# Side-chain swaps in an antibody Fv against a cyanobacterial acetyltransferase

The target was a GNAT family N-acetyltransferase from Cyanobacteriota.

Target sequence: MNNVIIKIVDFPEDFAAIKAIRITVFQEEQGVDPALEFDGKDEISQHLIAYLNQQAVGTARIRYLDNKTAKLERLAVLSTARGKGIGQQIMEKALEIIACKNIQEVVIHSQEYIKDLYEKLGFVQEGEIFIEADISHVRMKKKL

Starting Fv: VH: QITLKESGPTLVKPTQTLTLTCTFSGFGLTLQGDAVSWIRQPPGKALEWLASIWSKDIKVYNPSLKSRLTVTKDTSKNQVVLTMTNMDPVDTATYYCARLQKNLLLYWGQGTLVTVSS VL: DIQMTQSPSSLSTSVGDRVTITCRASQDIVDELAWYQQKPGKAPKLLIYDADSLFSGVASRFSGSGSGTDFTFTISSLQPEDVATYFCQQAINSPLTFGQGTKLEIK

All structures and effects on binding described here were computed, not measured.

## Heavy-chain loops around target Gly31 and Asp33

Swapping H:Leu31 to His in CDR-H1 left predicted affinity about the same. (H: and L: mark the heavy and light chains, target residues have no prefix, and each chain is numbered sequentially.) Leucine had rested against Gly31, while histidine also reached Gln30 and hydrogen-bonded to the Glu28 backbone. Lost hydrogen bonds from H:Gly33, H:Arg99 and H:Tyr107 may have offset that gain. The starting Fv remained the template, the best design so far and the basis for the next swap.

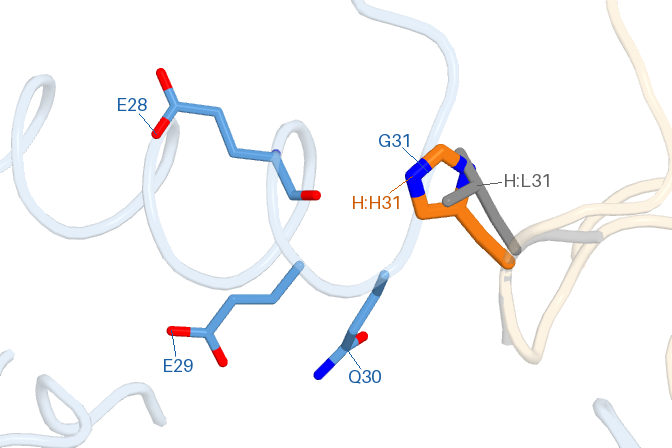
H:Leu31 to His beside Glu28, Gln30 and Gly31, with the old side chain gray, the new one orange and target residues blue. The close-ups each come from a single predicted structure, whose polar contacts are dashed; the text follows the consensus of the predictions, so the two can differ.

H:Arg99 to Lys, in CDR-H3, was computed to be neutral. The shorter lysine gave up arginine's hydrogen bond to the Gly31 backbone and found no lasting partner, suggesting that this bond contributed little.

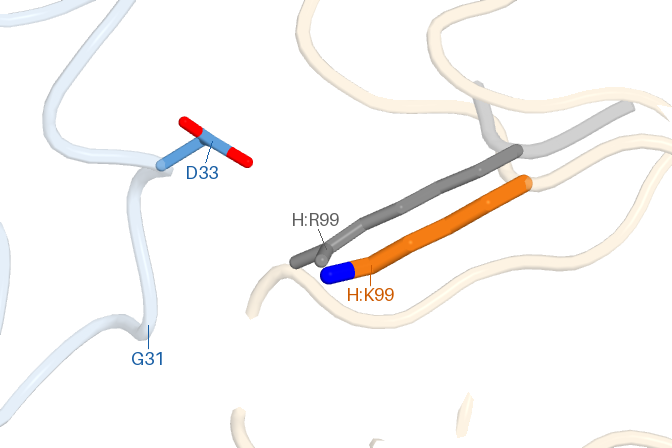
H:Arg99 to Lys near Gly31 and Asp33.

Predicted affinity was lower for a design combining H:Asp34 to Leu with H:Leu106 to Ser. Either residue at H:34 only grazed the target, whereas the small, polar serine lost the packing of H:Leu106 against Asp33 and Leu36. The salt bridge from H:Lys102 to Glu132 also disappeared. Lost packing was a plausible cause, but neither swap was tested alone.

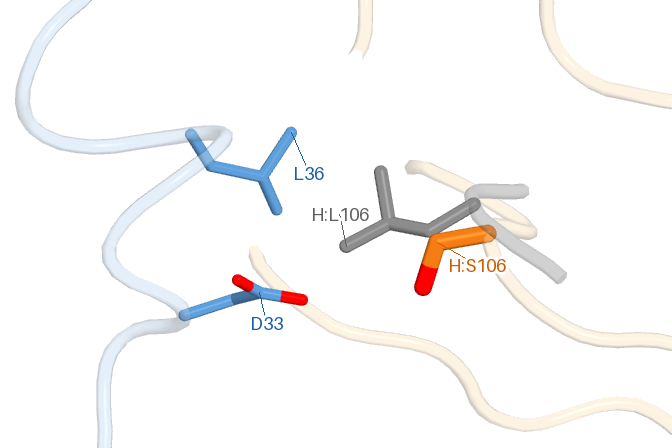
H:Leu106 to Ser beside Asp33 and Leu36.

H:Gln101 to Leu was computed to be strongly unfavorable. This CDR-H3 glutamine had lain against Val32 and hydrogen-bonded to the backbone of Gly31 and Asp33. A leucine side chain cannot form such bonds, although the design gave no reliable pose in which to check that explanation.

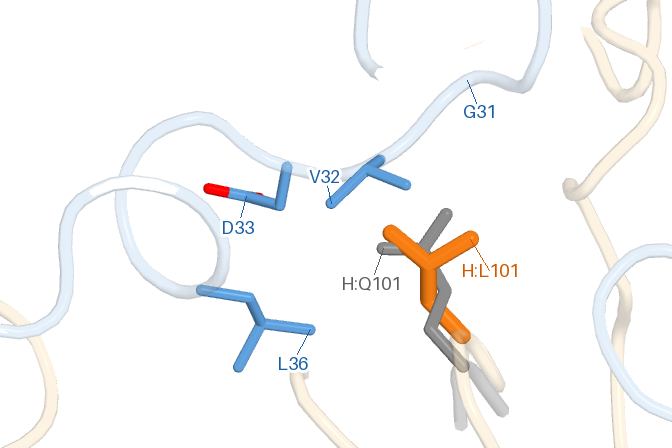
H:Gln101 to Leu among Gly31, Val32, Asp33 and Leu36.

## The light chain around target Lys71

With L:Asp31 to Trp in CDR-L1, predicted affinity was lower. Aspartate had formed salt bridges with Arg63 and Lys71, which a bulky, neutral ring could not replace. The modelled complex was too uncertain to show where the tryptophan sat.

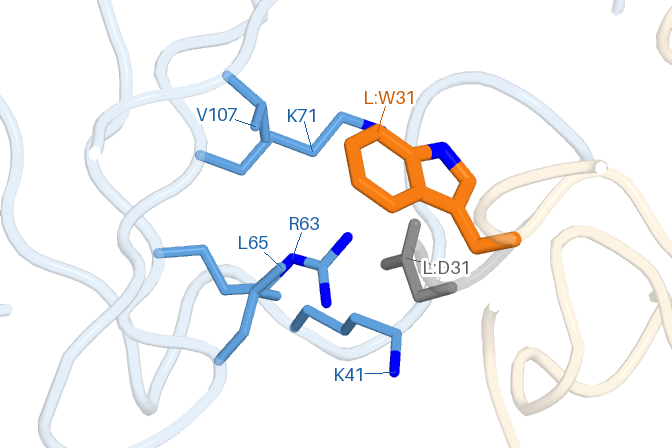
L:Asp31 to Trp near Lys41, Arg63 and Lys71.

Pairing L:Glu32 to Tyr with the framework swap L:Tyr49 to Glu was computed to be unfavorable. L:Tyr32 hydrogen-bonded to Lys71 and His109 but lacked glutamate's salt bridges to Lys71 and Arg139. L:Glu49 still touched Leu36, but lost the hydrogen bond to the Ala35 backbone and put a negative charge near Asp39. Either change could have accounted for the result.

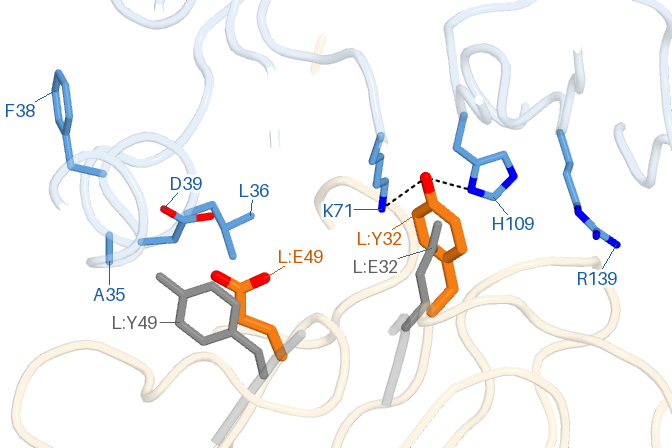
L:Glu32 to Tyr and L:Tyr49 to Glu, with Leu36, Asp39, Lys71, His109 and Arg139.

L:Ala91 to Arg, in CDR-L3, made little difference to predicted affinity. The backbone hydrogen bond to Arg139 survived, and the new positive charge lay near Lys71 without evident cost. The starting Fv was still the template.

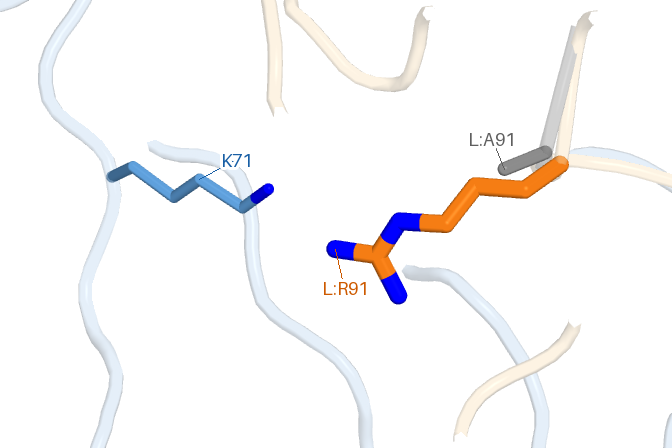
L:Ala91 to Arg beside Lys71.

## Contacts along target Glu126 to Arg139 and at Leu36

Predicted affinity was higher when H:Gln32 to Pro accompanied L:Asn93 to Tyr. Proline lost a hydrogen bond to the Ala133 backbone, but kept the packing on Gln30 and Ala133 and the main-chain bond to Asp134, against which it now also packed. Tyrosine exchanged a hydrogen bond to Arg139 for contact with Glu126 and Gly127. A stiffer CDR-H1 or the broad aromatic surface in CDR-L3 may have helped, but their effects were not separated. This design became the template.

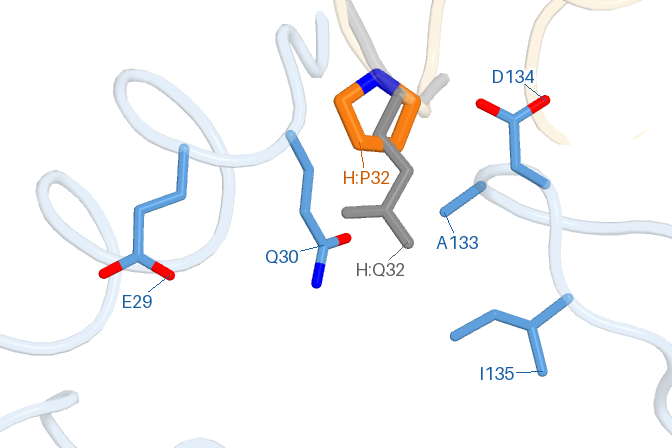
H:Gln32 to Pro among Gln30, Ala133 and Asp134.

On the new template, H:Leu104 to Glu together with H:Tyr107 to Val was computed to be unfavorable. Leucine had covered Leu36 and tyrosine had hydrogen-bonded to Asp33, but neither replacement held a stable contact. A new salt bridge from H:Arg99 to Asp33 apparently did not compensate, and both swaps were dropped.

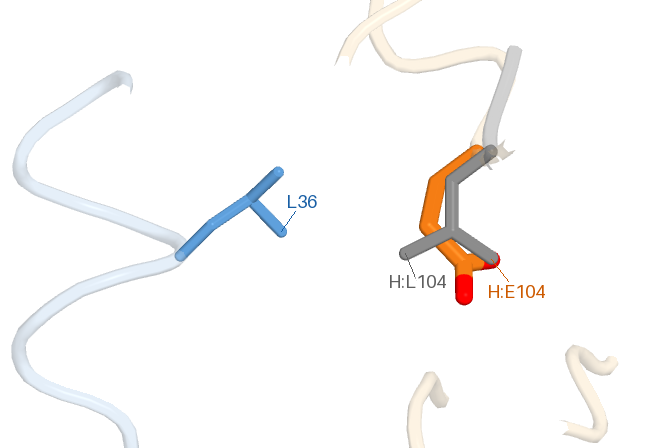
H:Leu104 to Glu beside Leu36.

L:Ile92 to Val gave higher predicted affinity and was carried forward. Isoleucine had leaned on Arg139, whereas the smaller valine only brushed Phe130 and Arg139. Elsewhere, H:Gln101 gained contact with Leu36. These small changes did not clearly explain the improvement.

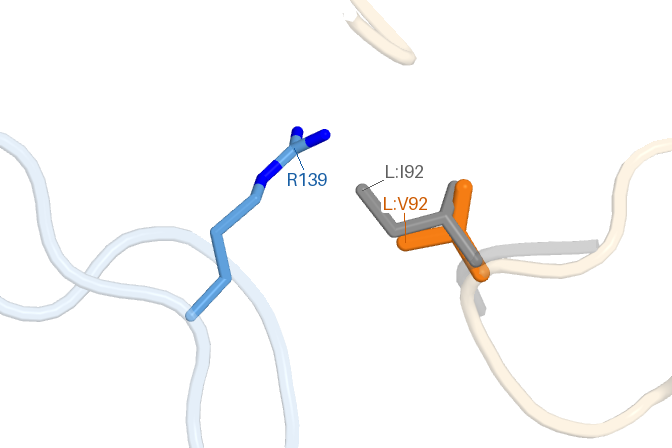
L:Ile92 to Val beside Arg139.

## Light-chain loops facing target Lys71 and Glu128

For L:Glu32 to Leu, predicted affinity was much lower. Leucine touched His109 but could supply neither the hydrogen bond to it nor the salt bridge to Lys71. The pose shifted, and H:Pro32 lost its hold on Ala133 and Asp134. Like the earlier design with tyrosine here, this suggested a preference for a carboxylate beside Lys71.

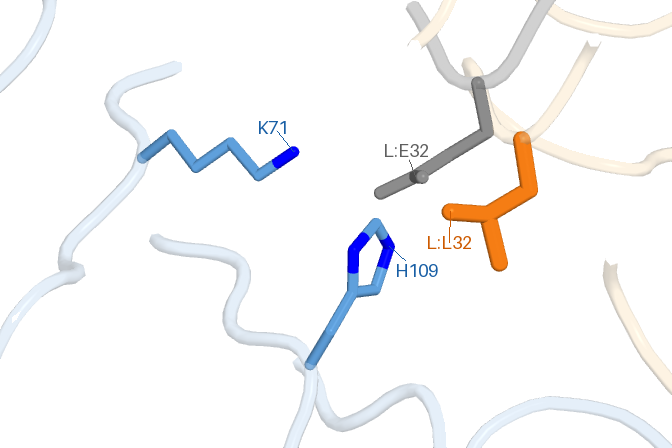
L:Glu32 to Leu near Lys71 and His109.

L:Pro95 to Arg was computed to be favorable and joined the template. Proline had made no persistent contact, while the long, positive arginine reached Glu128 in a salt bridge. Its neighbor L:Ser94 gained a hydrogen bond to the Ile131 backbone. These additions probably outweighed the loss of hydrogen bonds that L:Tyr93 had made in the preceding template, to Arg139 and the Glu126 backbone.

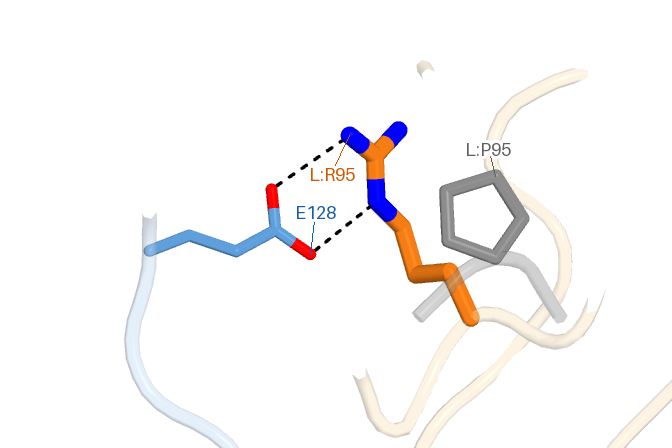
L:Pro95 to Arg beside Glu128.

## CDR-H3, CDR-L3 and CDR-H1

A design carrying H:Leu106 to Glu and L:Ser94 to Val had much lower predicted affinity. Glutamate still lay against Asp33 and Leu36, but now set one acid beside another. Valine touched Ile131 without serine's hydrogen bond to that backbone or its contact with Phe130. Charge repulsion and the missing bond may both have contributed.

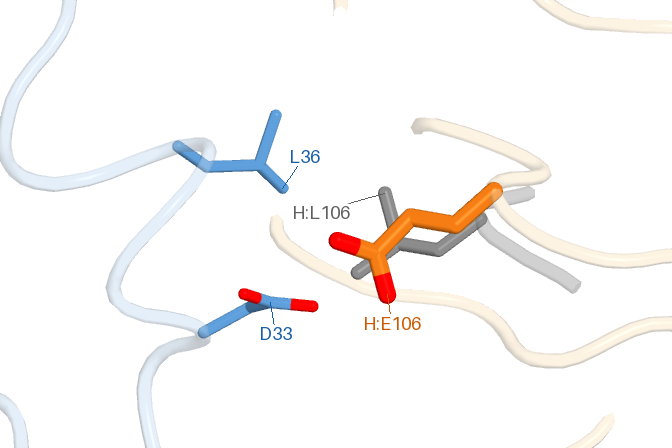
H:Leu106 to Glu beside Asp33 and Leu36.

L:Tyr93 to Trp was computed to be neutral, so tyrosine stayed. Both rings rested on Gly127 and Glu128, and the larger one found no additional partner. H:Lys102 formed a salt bridge with Glu132, to no apparent benefit.

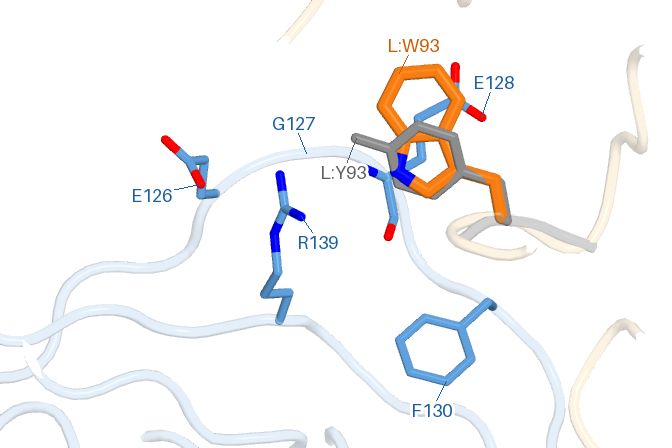
L:Tyr93 to Trp near Glu126, Gly127 and Glu128.

Predicted affinity was far lower after H:Gln101 to Tyr. The ring preserved contact with Val32 and Leu36 but lost the hydrogen bonds to the Gly31 and Asp33 backbone, and H:Lys102 came away from Val32 and Leu36. Together with the leucine result, this implied that packing could not substitute for glutamine's amide.

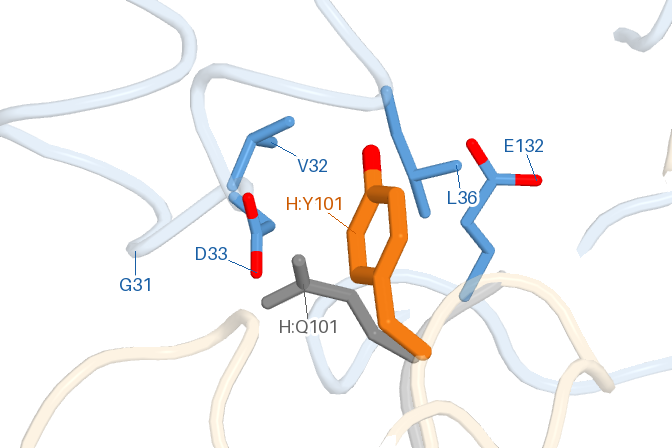
H:Gln101 to Tyr among Gly31, Val32, Asp33 and Leu36.

Combining H:Asn103 to Gln with L:Tyr93 to Glu left predicted affinity essentially unchanged, and neither swap was kept. Asparagine had only skimmed Phe130 and Ile131, while the longer glutamine hydrogen-bonded to the Ile131 backbone. L:Glu93 lost the aromatic packing and brought a like charge close to Glu128. A gain and a loss may have cancelled.

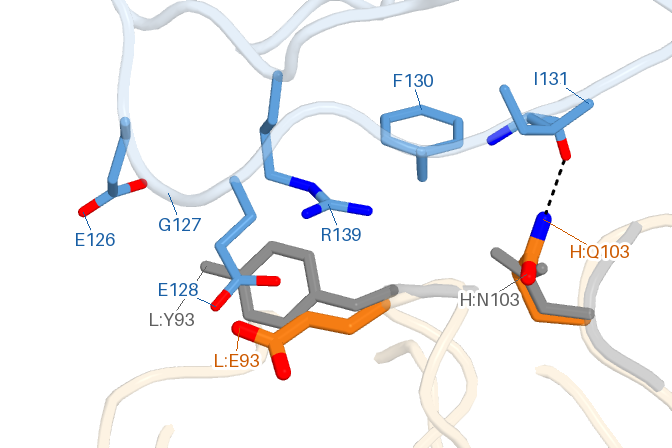
H:Asn103 to Gln and L:Tyr93 to Glu, with Gly127, Glu128, Phe130 and Ile131.

H:Gly33 to Ala had no appreciable computed effect, and the template kept glycine. The main-chain hydrogen bond to Gln30 persisted and the added methyl group met Gly31 and Val32, but H:Gln101 lost contact with Leu36, perhaps evening the balance.

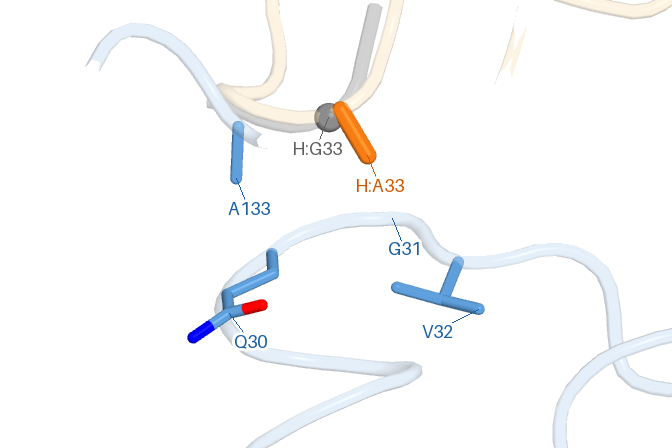
H:Gly33 to Ala near Gln30, Gly31 and Val32.

## The whole interface

The best design carried H:Gln32 to Pro, L:Ile92 to Val, L:Asn93 to Tyr and L:Pro95 to Arg. Its predicted affinity was much higher than that of the starting Fv, and its interface was modelled with confidence.

Final Fv: VH: QITLKESGPTLVKPTQTLTLTCTFSGFGLTLPGDAVSWIRQPPGKALEWLASIWSKDIKVYNPSLKSRLTVTKDTSKNQVVLTMTNMDPVDTATYYCARLQKNLLLYWGQGTLVTVSS VL: DIQMTQSPSSLSTSVGDRVTITCRASQDIVDELAWYQQKPGKAPKLLIYDADSLFSGVASRFSGSGSGTDFTFTISSLQPEDVATYFCQQAVYSRLTFGQGTKLEIK

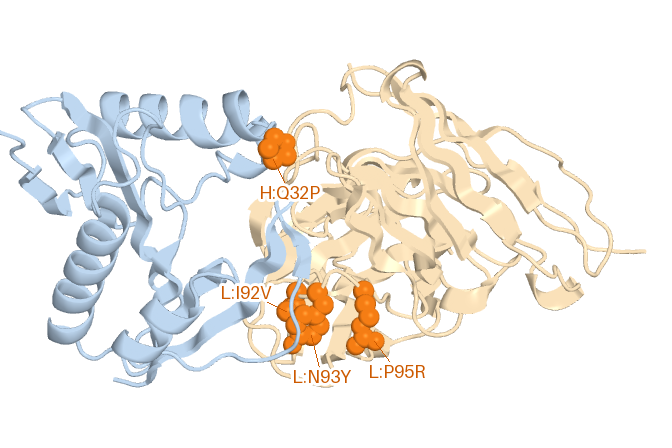
The final complex, with the target pale blue, the binder pale orange and side chains that differ from the start as orange spheres.

Along the target's Gly31 to Leu36 segment, the predictions favored glutamine at H:101 to bond with the backbone. They also favored keeping leucines at H:104 and H:106 over Leu36 and tyrosines at H:107 and L:49, although that evidence came from paired swaps. At the basic patch around Arg63 and Lys71, they favored acids at L:31 and L:32. Along Glu126 to Asp134, they favored arginine at L:95 opposite Glu128 and valine over isoleucine at L:92. Less directly, they supported an aromatic ring at L:93, serine at L:94 and proline at H:32.

The clearest changes to avoid were trading the amide of H:Gln101 or the charge of L:Asp31 or L:Glu32 for hydrophobic or aromatic side chains. Designs that introduced acids around Leu36, close to Asp33 and Asp39, also had lower predicted affinity.